# A nanobody against the ribonuclease P protein component

The binder covers a stretch of helix, the neighboring β-strands and nearby loops on the ribonuclease P protein component from Candidatus Giovannonibacteria. This surface mixes hydrophobic side chains with lysines and arginines. Every structure and outcome here is a model's prediction, plausible but not verified by measurement.

Target sequence: MLPSKFRLKGAQKPLIFQRARTYASKLFLLRLGQLSPGEESKFAFVVGSKKVKKAVVRNKIKRRAREIIRKKLPFIKKGNFAIFIFTADCAKATFKDMEGEICAALEKAKLV

Starting nanobody (VHH) sequence: QVQLVESGGGSVQAGGSLRLSCVASGDISGIGDAGWFRQAPGKEREGVAALFIEVDEAYYADSVKGRFTVSLDNAKNTVYLQMNSLKPEDTALYYCAAVTIRLRLGHEGKQTLYWGQGTQVTVSA

In silico complex, binder last:
């Protein structure tokens, strides 16, 4: 479970129109940018219902992603937002595959 | 280049409704997101609604949730903002925004933000 202080609120999501950066993975698109320097980094996890039709599968993807981020929190720099937008391929991915891709994205985006 | 043209603004009494339109033209093939911002006099521009086009997910500011709906008509390259139960606090200049995204797998993409010129919404008590 990811504590609420690390969750990006729906009202903050329109911020992606400003100076957000984008990283493409085979399992997700990552949208990221800056919050205030001392603020905790915040995360959101999106799975499109048109791409992944079953709610059970969408919730499984989100749950796995939250756990992977929770484990990395001690290493993640403050002052960032990150929105993970998962592809349909993620429904077939293993936990290990998701972990590898998410960690690589965090390193490439210099969040760790 | 992308051009965005808003229309549909106007004056309405509190409790009324308006529908804003934003027509995109030019090199629109790379648009990944579209949305609406607003700015009241003397205030900062704030995000109102966003549509992540690839996943067809809409997000709203808390102040408008349940009252406003963003939608897309792909055939007309038009994004809409349906505004219901309008309040005087909704009075502002409303801007359409769009983001083009250039993606390369395994690499950081680049995005460019485009703005319309705005359409005025005035809600009287």
């Amino acid at each position: 479970m990811l504590p609420s202080k690390f969750r990006l609120k729906g009202a903050q999501k329109p911020l992606i129109f400003q100076r957000a950066r984008t990283y493409a993975s085979k399992l997700f698109l990552l949208r990221l940018g800056q919050l205030s320097p001392g603020e905790e980094s915040k995360f959101a996890f999106v799975v499109g219902s048109k791409k992944v039709k079953k709610a059970v599968v969408r919730n499984k993807i989100k749950r796995r992603a939250r756990e992977i981020i929770r484990k990395k929190l001690p290493f993640i720099k403050k002052g960032n937002f990150a929105i993970f937008i998962f592809t349909a391929d993620c429904a077939k991915a293993t936990f290990k595959d998701m972990e590898g891709e998410i960690c690589a994205a965090l390193e490439k985006a210099k969040l760790v | 280049q992308v051009q965005l043209v808003e229309s549909g603004g106007g004056s309405v009494q509190a409790g009324g409704s308006l529908r804003l339109s934003c027509v995109a033209s030019g090199d629109i093939s790379g648009i990944g997101d579209a949305g609406w911002f607003r700015q009241a006099p003397g205030k900062e521009r704030e995000g109102v609604a966003a549509l992540f086009i690839e996943v067809d997910e809409a997000y709203y500011a808390d102040s408008v949730k349940g009252r406003f709906t963003v939608s897309l008509d792909n055939a007309k390259n038009t994004v809409y903002l349906q505004m219901n139960s309008l309040k005087p606090e909704d009075t502002a200049l409303y801007y359409c925004a769009a983001v083009t995204i250039r993606l390369r797998l395994g690499h950081e993409g680049k995005q460019t933000l485009y703005w319309g010129q705005g359409t005025q919404v005035t809600v009287s008590a």

Residues are numbered sequentially along each chain, not by an antibody scheme. Each step makes one or more substitutions in the incumbent, the best binder so far, and is judged against it.

## CDR1 and CDR2 against the helix and strands

Step 1. Binder D33, in CDR1, rests against target F17 and forms a salt bridge with target R31. What is your call on D33->N: keep, cut, or indifferent?

Result: Keep; predicted binding improves, and N33 joins the incumbent. Asparagine hydrogen-bonds to R31, stays against F17 and adds target I16, while binder F52 gains target K13. A neutral amide probably suits this hydrophobic neighborhood better than a carboxylate, which is costly to strip of water.

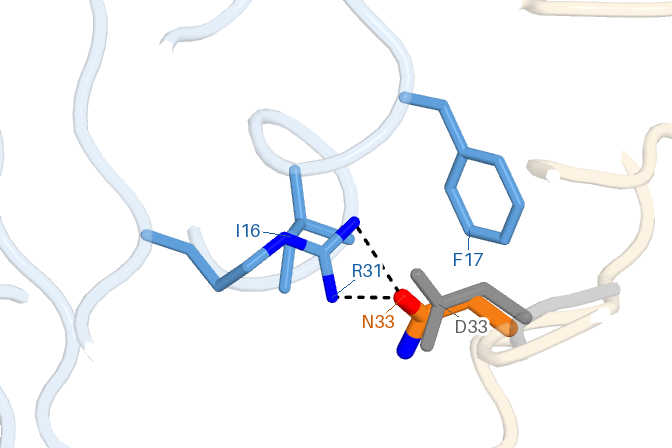
D33->N beside target I16, F17 and R31, with the old side chain gray, the new one orange and the target's residues blue. In every panel, a dashed line is a polar contact in that particular model; only those that persist from model to model count as bonds in the text.

Step 2. Binder E54, in CDR2, only grazes target L29 and K51. Is E54->S predicted to weaken or strengthen binding?

Result: It weakens predicted binding, so E54 stays. Serine makes only faint contact with target K51 and I85, and CDR3 gains hydrogen bonds to the target backbone. These contacts do not explain the loss.

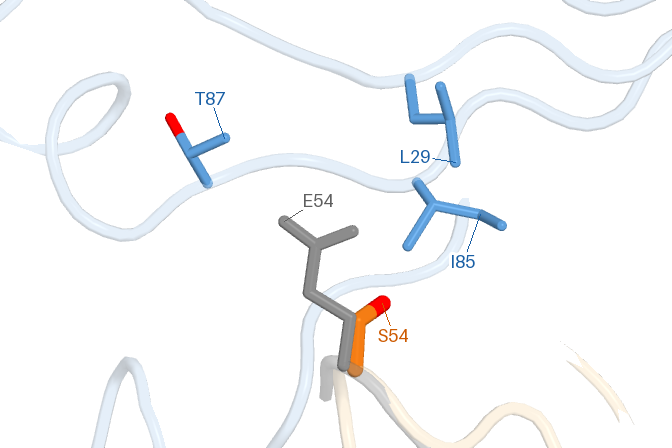
E54->S with target L29, I85 and T87.

Step 3. Binder G32, in CDR1, has no lasting contact with the target. In the model, does G32->N tighten or loosen the complex?

Result: It tightens the modelled complex, and N32 is carried forward. Asparagine just brushes target L29, and binder V55 gains target V46, though binder E57 and Q111 lose hydrogen bonds. With so little direct contact, the benefit may come from making the loop less flexible.

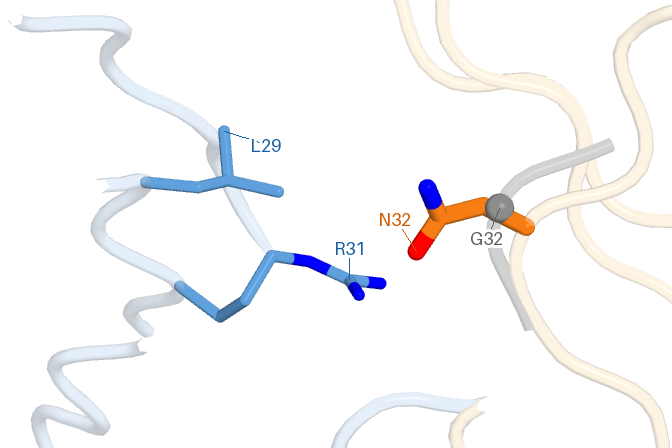
G32->N near target L29 and R31.

Step 4. Binder F52, in CDR2, nestles among target K13, I16, I83 and I85. How does the F52->Y variant fare against the incumbent in the prediction?

Result: It fares worse, and F52 remains. Of those partners tyrosine keeps only I85, and binder N33 loses target I16. The added hydroxyl is probably hard to accommodate in this largely nonpolar pocket and displaces the ring.

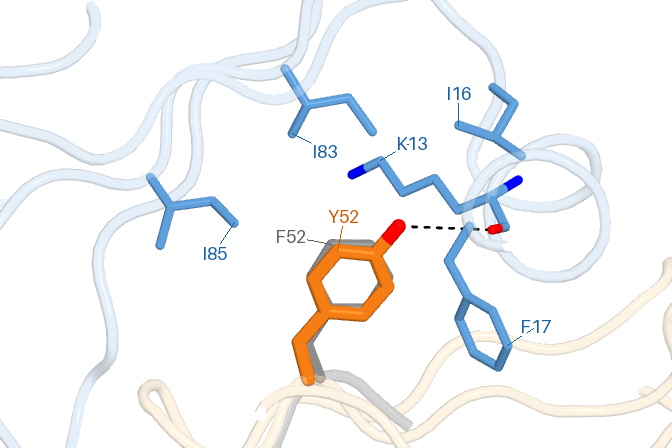
F52->Y among target K13, I16, F17, I83 and I85.

## Around target F17 and the adjoining helix

Step 5. Binder G35, in CDR1, lies just within reach of target F17. Would you keep G35->A, cut it, or be indifferent?

Result: Cut; predicted binding worsens. Alanine presses against F17, and no other contact changes. The methyl may crowd the space that the ring occupies, so a new contact is not necessarily a gain.

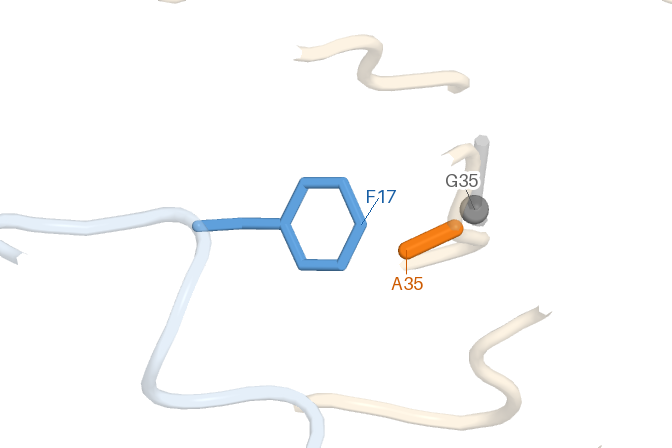
G35->A next to target F17.

Step 6. Binder L113, in CDR3, also lies against target F17. Does L113->F weaken or strengthen predicted binding?

Result: Neither; it is about steady, and leucine stays. Phenylalanine touches target F17 and Q18, while binder Q111 trades a hydrogen bond to the target backbone at I16 for one at A20. There seems to be room for a ring here, but no reward.

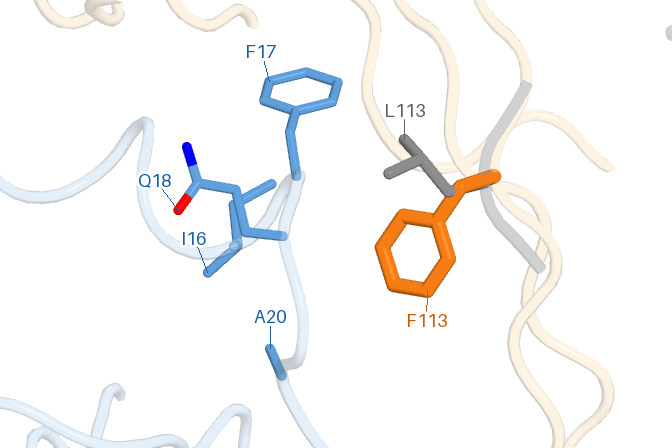
L113->F with target I16, F17, Q18 and A20.

Step 7. Binder A34, in CDR1, makes only glancing contact with target F17. Does A34->Y tighten or loosen the modelled complex?

Result: It tightens the modelled complex, and Y34 enters the incumbent. Tyrosine is just as marginal against F17, and binder G106 loses a hydrogen bond to target K108. The contacts do not account for the gain, which could arise within the nanobody itself.

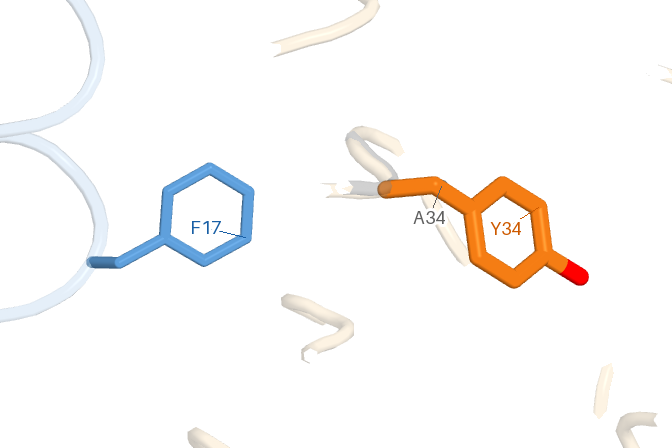
A34->Y near target F17.

Step 8. Binder Y59, in CDR2, leans on G10 and K13 of the target helix. How is Y59->F predicted to compare with the incumbent?

Result: It fares worse, so Y59 is retained. Phenylalanine keeps both contacts and adds target V46, and binder V55 gains target I85. The extra packing leaves the loss unexplained, though the hydroxyl may be useful in a partly water-exposed spot.

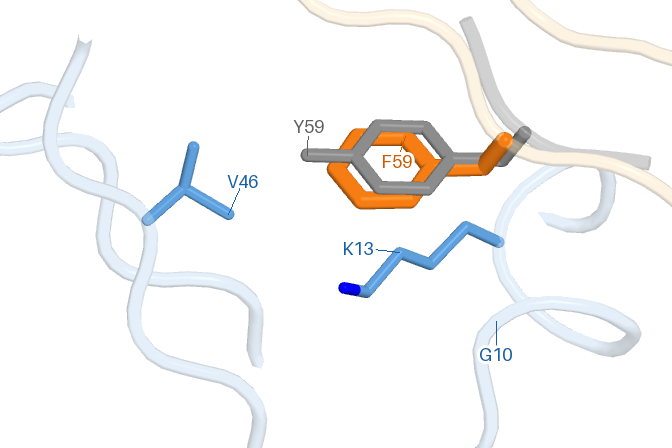
Y59->F beside target G10, K13 and V46.

## CDR3 along the target strand

Step 9. Binder Y34 skims target F17, and binder H107, in CDR3, forms a hydrogen bond between its backbone and that of target A24. What is your call on Y34->D together with H107->F: keep, cut, or indifferent?

Result: Cut; predicted binding worsens sharply. D34 still skims F17, but F107 loses the backbone bond and only brushes target T22, Y23 and A24. Binder G109 also loses a hydrogen bond to T22. Disturbed strand pairing or a poorly placed charge at 34 could be responsible, and neither substitution is tested alone.

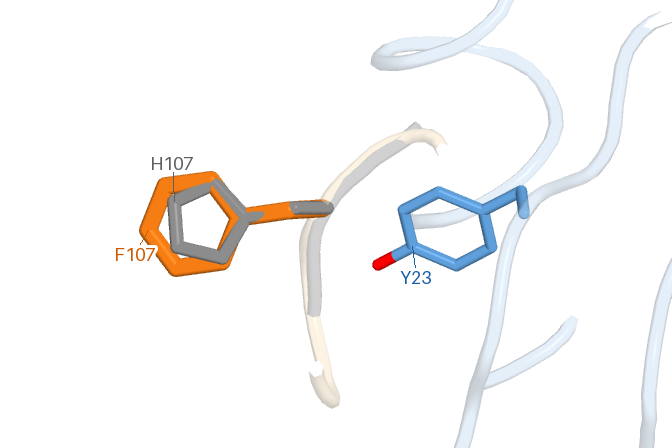
H107->F, one of the paired substitutions, beside target Y23.

Step 10. Binder G109, in CDR3, uses its backbone to hydrogen-bond with both the backbone and side chain of target T22. Is G109->A expected to weaken or strengthen binding?

Result: Neither; predicted binding is about level, and G109 stays. Alanine keeps the bond between backbones and rests against T22, but loses the bond to its side chain. Binder Q111 gains a hydrogen bond to T22, while binder L103 loses target L29. The changes may roughly cancel.

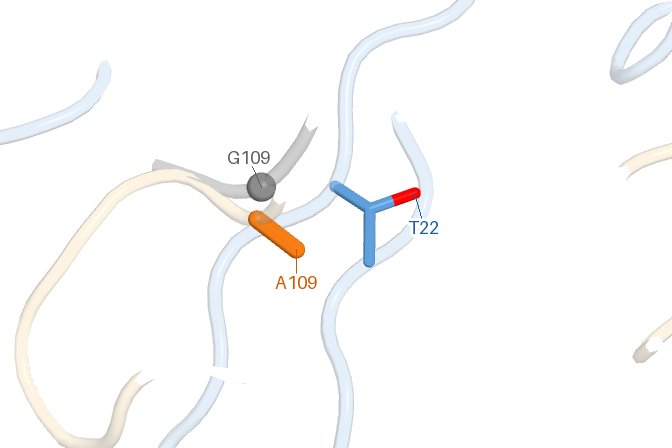
G109->A against target T22.

Step 11. With binder G109 still bonded to target T22, does G109->E tighten or loosen the complex in the model?

Result: Neither; the modelled complex is about as tight, and glycine again stays. Glutamate preserves the bond between backbones but finds no salt bridge, and binder L103 slips off target A24. Together with alanine, this suggests that the main chain matters more here than the side chain.

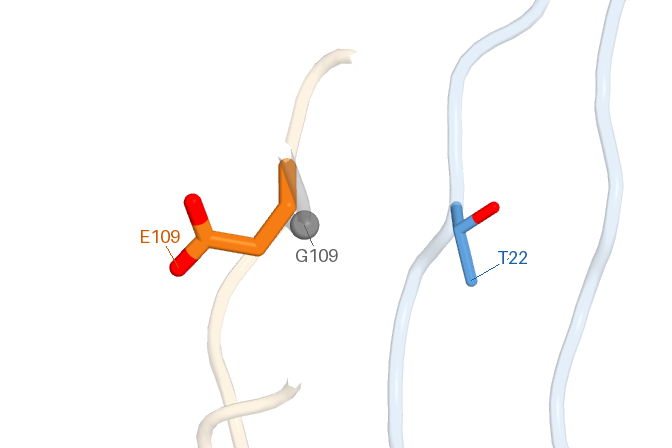
G109->E against target T22.

## The CDR loops across the face of the sheet

Step 12. Binder N33 sits against target I16 and F17 and hydrogen-bonds to target R31. How does N33->Q fare against the incumbent in the prediction?

Result: It fares much worse and is dropped. Glutamine keeps F17 and R31 but loses I16. Binder A50 also loses target P14, and binder F52 loses target K13 and I16. The extra methylene probably pushes CDR2 off the helix, so length appears to matter here as well as charge.

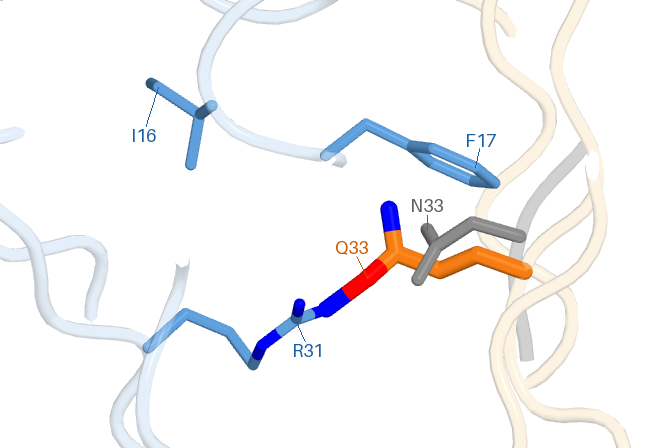
N33->Q with target I16, F17 and R31.

Step 13. Binder V55, in CDR2, lies against target V46 and G48, and binder A98, at the base of CDR3, grazes target F17. Would you keep V55->E with A98->P, cut the pair, or be indifferent?

Result: Cut; predicted binding worsens greatly. The model cannot place this variant reliably, so its contacts are unknown. Glutamate may put a charge on a nonpolar patch, and proline may distort the base of CDR3, but the effects cannot be separated.

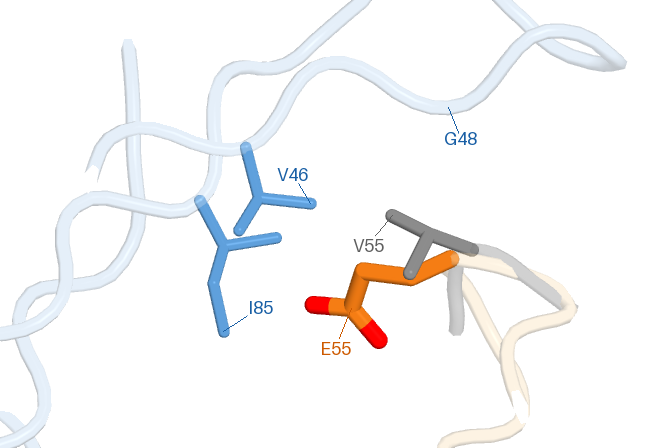
V55->E, one of the paired substitutions, with target V46, G48 and I85.

Step 14. In the current incumbent, binder E54 rests against target I85. Does E54->K weaken or strengthen predicted binding?

Result: Neither; it holds about steady, and E54 remains. Lysine gives up I85 and only brushes target K51. Since reversing the charge changes so little, a negative charge at this position is probably not essential.

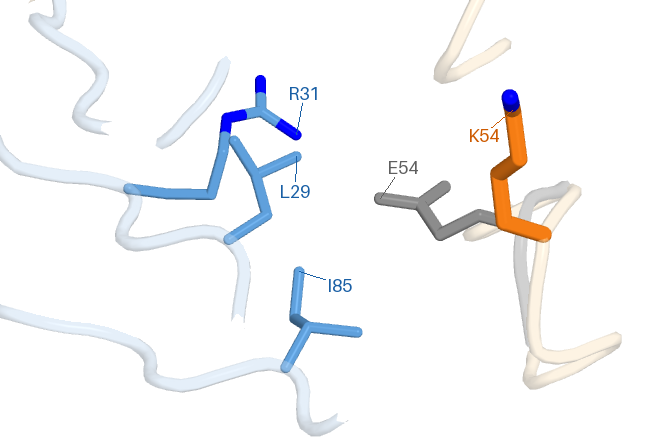
E54->K with target L29, R31 and I85.

Step 15. Binder E54 still touches target I85, and binder L103, in CDR3, contacts target A24 and L29. In the model, do E54->S and L103->V together tighten or loosen the complex?

Result: They tighten the modelled complex, and both are carried forward. The backbone of S54 hydrogen-bonds to target K51, and V103 settles against target Y23 and A24, leaving L29. E54->S alone does worse in step 2, but on an earlier incumbent, and L103->V is never tried alone. The gain could come from valine fitting the strand, from the pairing, or from serine suiting the altered CDR1.

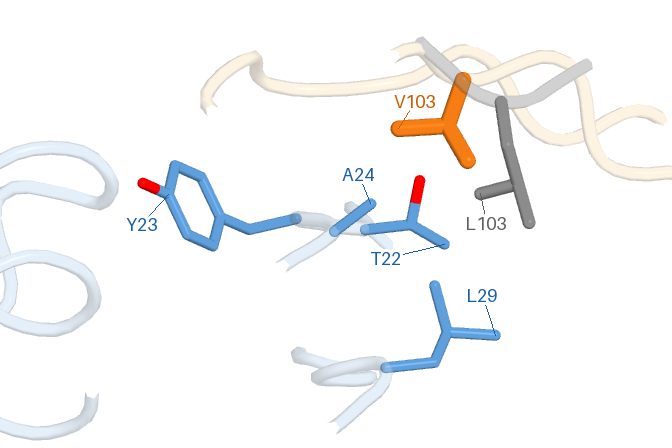
L103->V, one of the paired substitutions, with target T22, Y23, A24 and L29.

## CDR3 and its base

Step 16. Binder A98 lightly touches target F17, and the backbone of binder G109 hydrogen-bonds to target T22. Briefly, how is A98->D with G109->P predicted to compare with the incumbent?

Result: It fares far worse, and both substitutions are discarded. The nanobody binds in a different pose, with D98 grazing target R19 and P109 holding no stable contact. Proline lacks the backbone NH that glycine, alanine and glutamate all offer for strand pairing. Aspartate near the F17 ring may also be costly, so neither can be singled out.

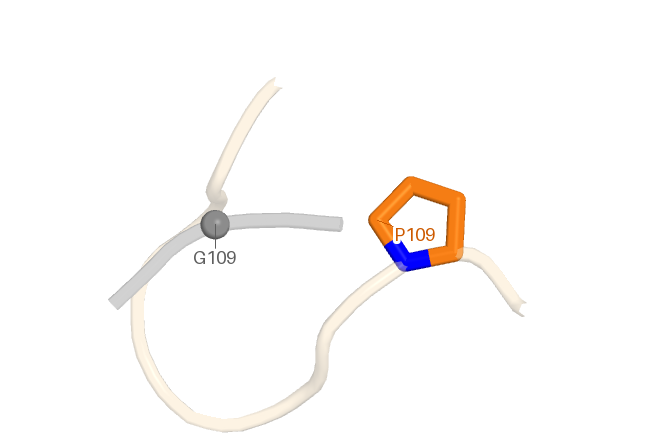
G109->P, with the old binder laid onto the new pose and no target residue close enough to be drawn.

Step 17. Binder L113 remains against target F17. What is your call on L113->I: keep, cut, or indifferent?

Result: Indifferent; predicted binding is essentially flat, and L113 stays. Isoleucine touches target F17 and Q18, as phenylalanine does in step 6. The position seems to accept hydrophobic side chains of varied shape.

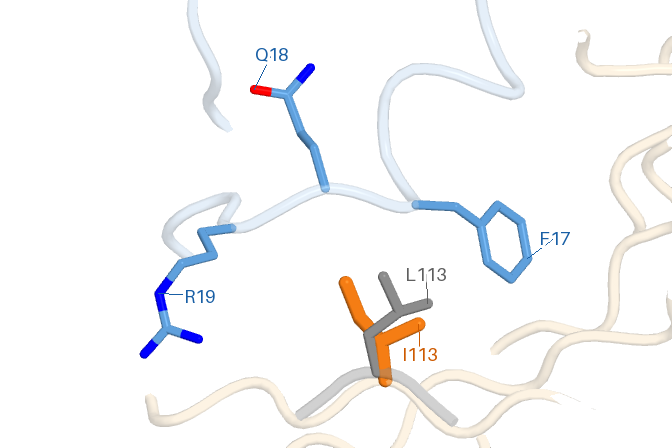
L113->I with target F17, Q18 and R19.

## The whole interface

The best design overall comes from step 15 and carries G32->N, D33->N, A34->Y, E54->S and L103->V. It is predicted to bind far better than the starting nanobody, and the model is confident of its interface.

Final sequence: QVQLVESGGGSVQAGGSLRLSCVASGDISGINNYGWFRQAPGKEREGVAALFISVDEAYYADSVKGRFTVSLDNAKNTVYLQMNSLKPEDTALYYCAAVTIRVRLGHEGKQTLYWGQGTQVTVSA

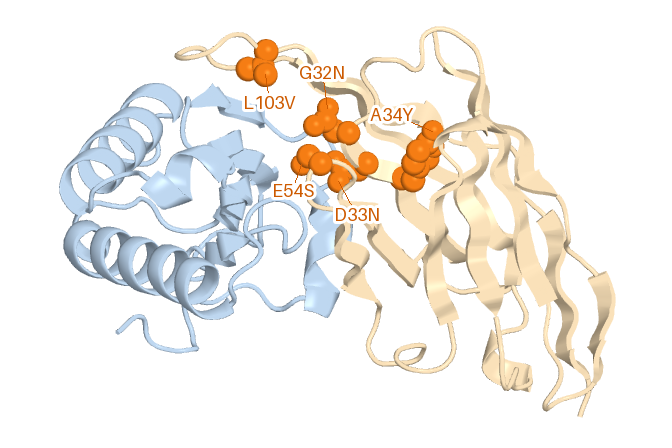
The whole final complex, with the target pale blue, the binder pale orange and the side chains that differ from the start as orange spheres.

The predictions favor a close, mostly nonpolar fit around target F17, supplied by binder F37, A97, V99 and L113, with glycine leaving room at 35. Binder position 33 does best with a short, neutral amide that meets target I16 and F17 while hydrogen-bonding to target R31. In CDR2, the model prefers phenylalanine at 52, among the target isoleucines, and tyrosine at 59, against the helix. Binder V55 covers target V46, G48 and I85, and binder D56 forms a salt bridge with target K50.

CDR3 holds on largely through its backbone, with binder G106, H107 and G109 bonding to target A24 and T22. Binder E108 adds a salt bridge to target R21, and binder Q111 hydrogen-bonds to target R31 and the backbone around F17. Binder N32 and Y34 are favored despite little direct contact, while S54 and V103 are supported only as a pair. Binder positions 109 and 113 tolerate some variety.

The predictions argue against a longer or acidic side chain at binder position 33, a methyl at 35, adding a hydroxyl at 52 and removing the one at 59. Prolines in CDR3 and acidic residues beside the hydrophobic patches also look risky, although that evidence comes mostly from paired substitutions.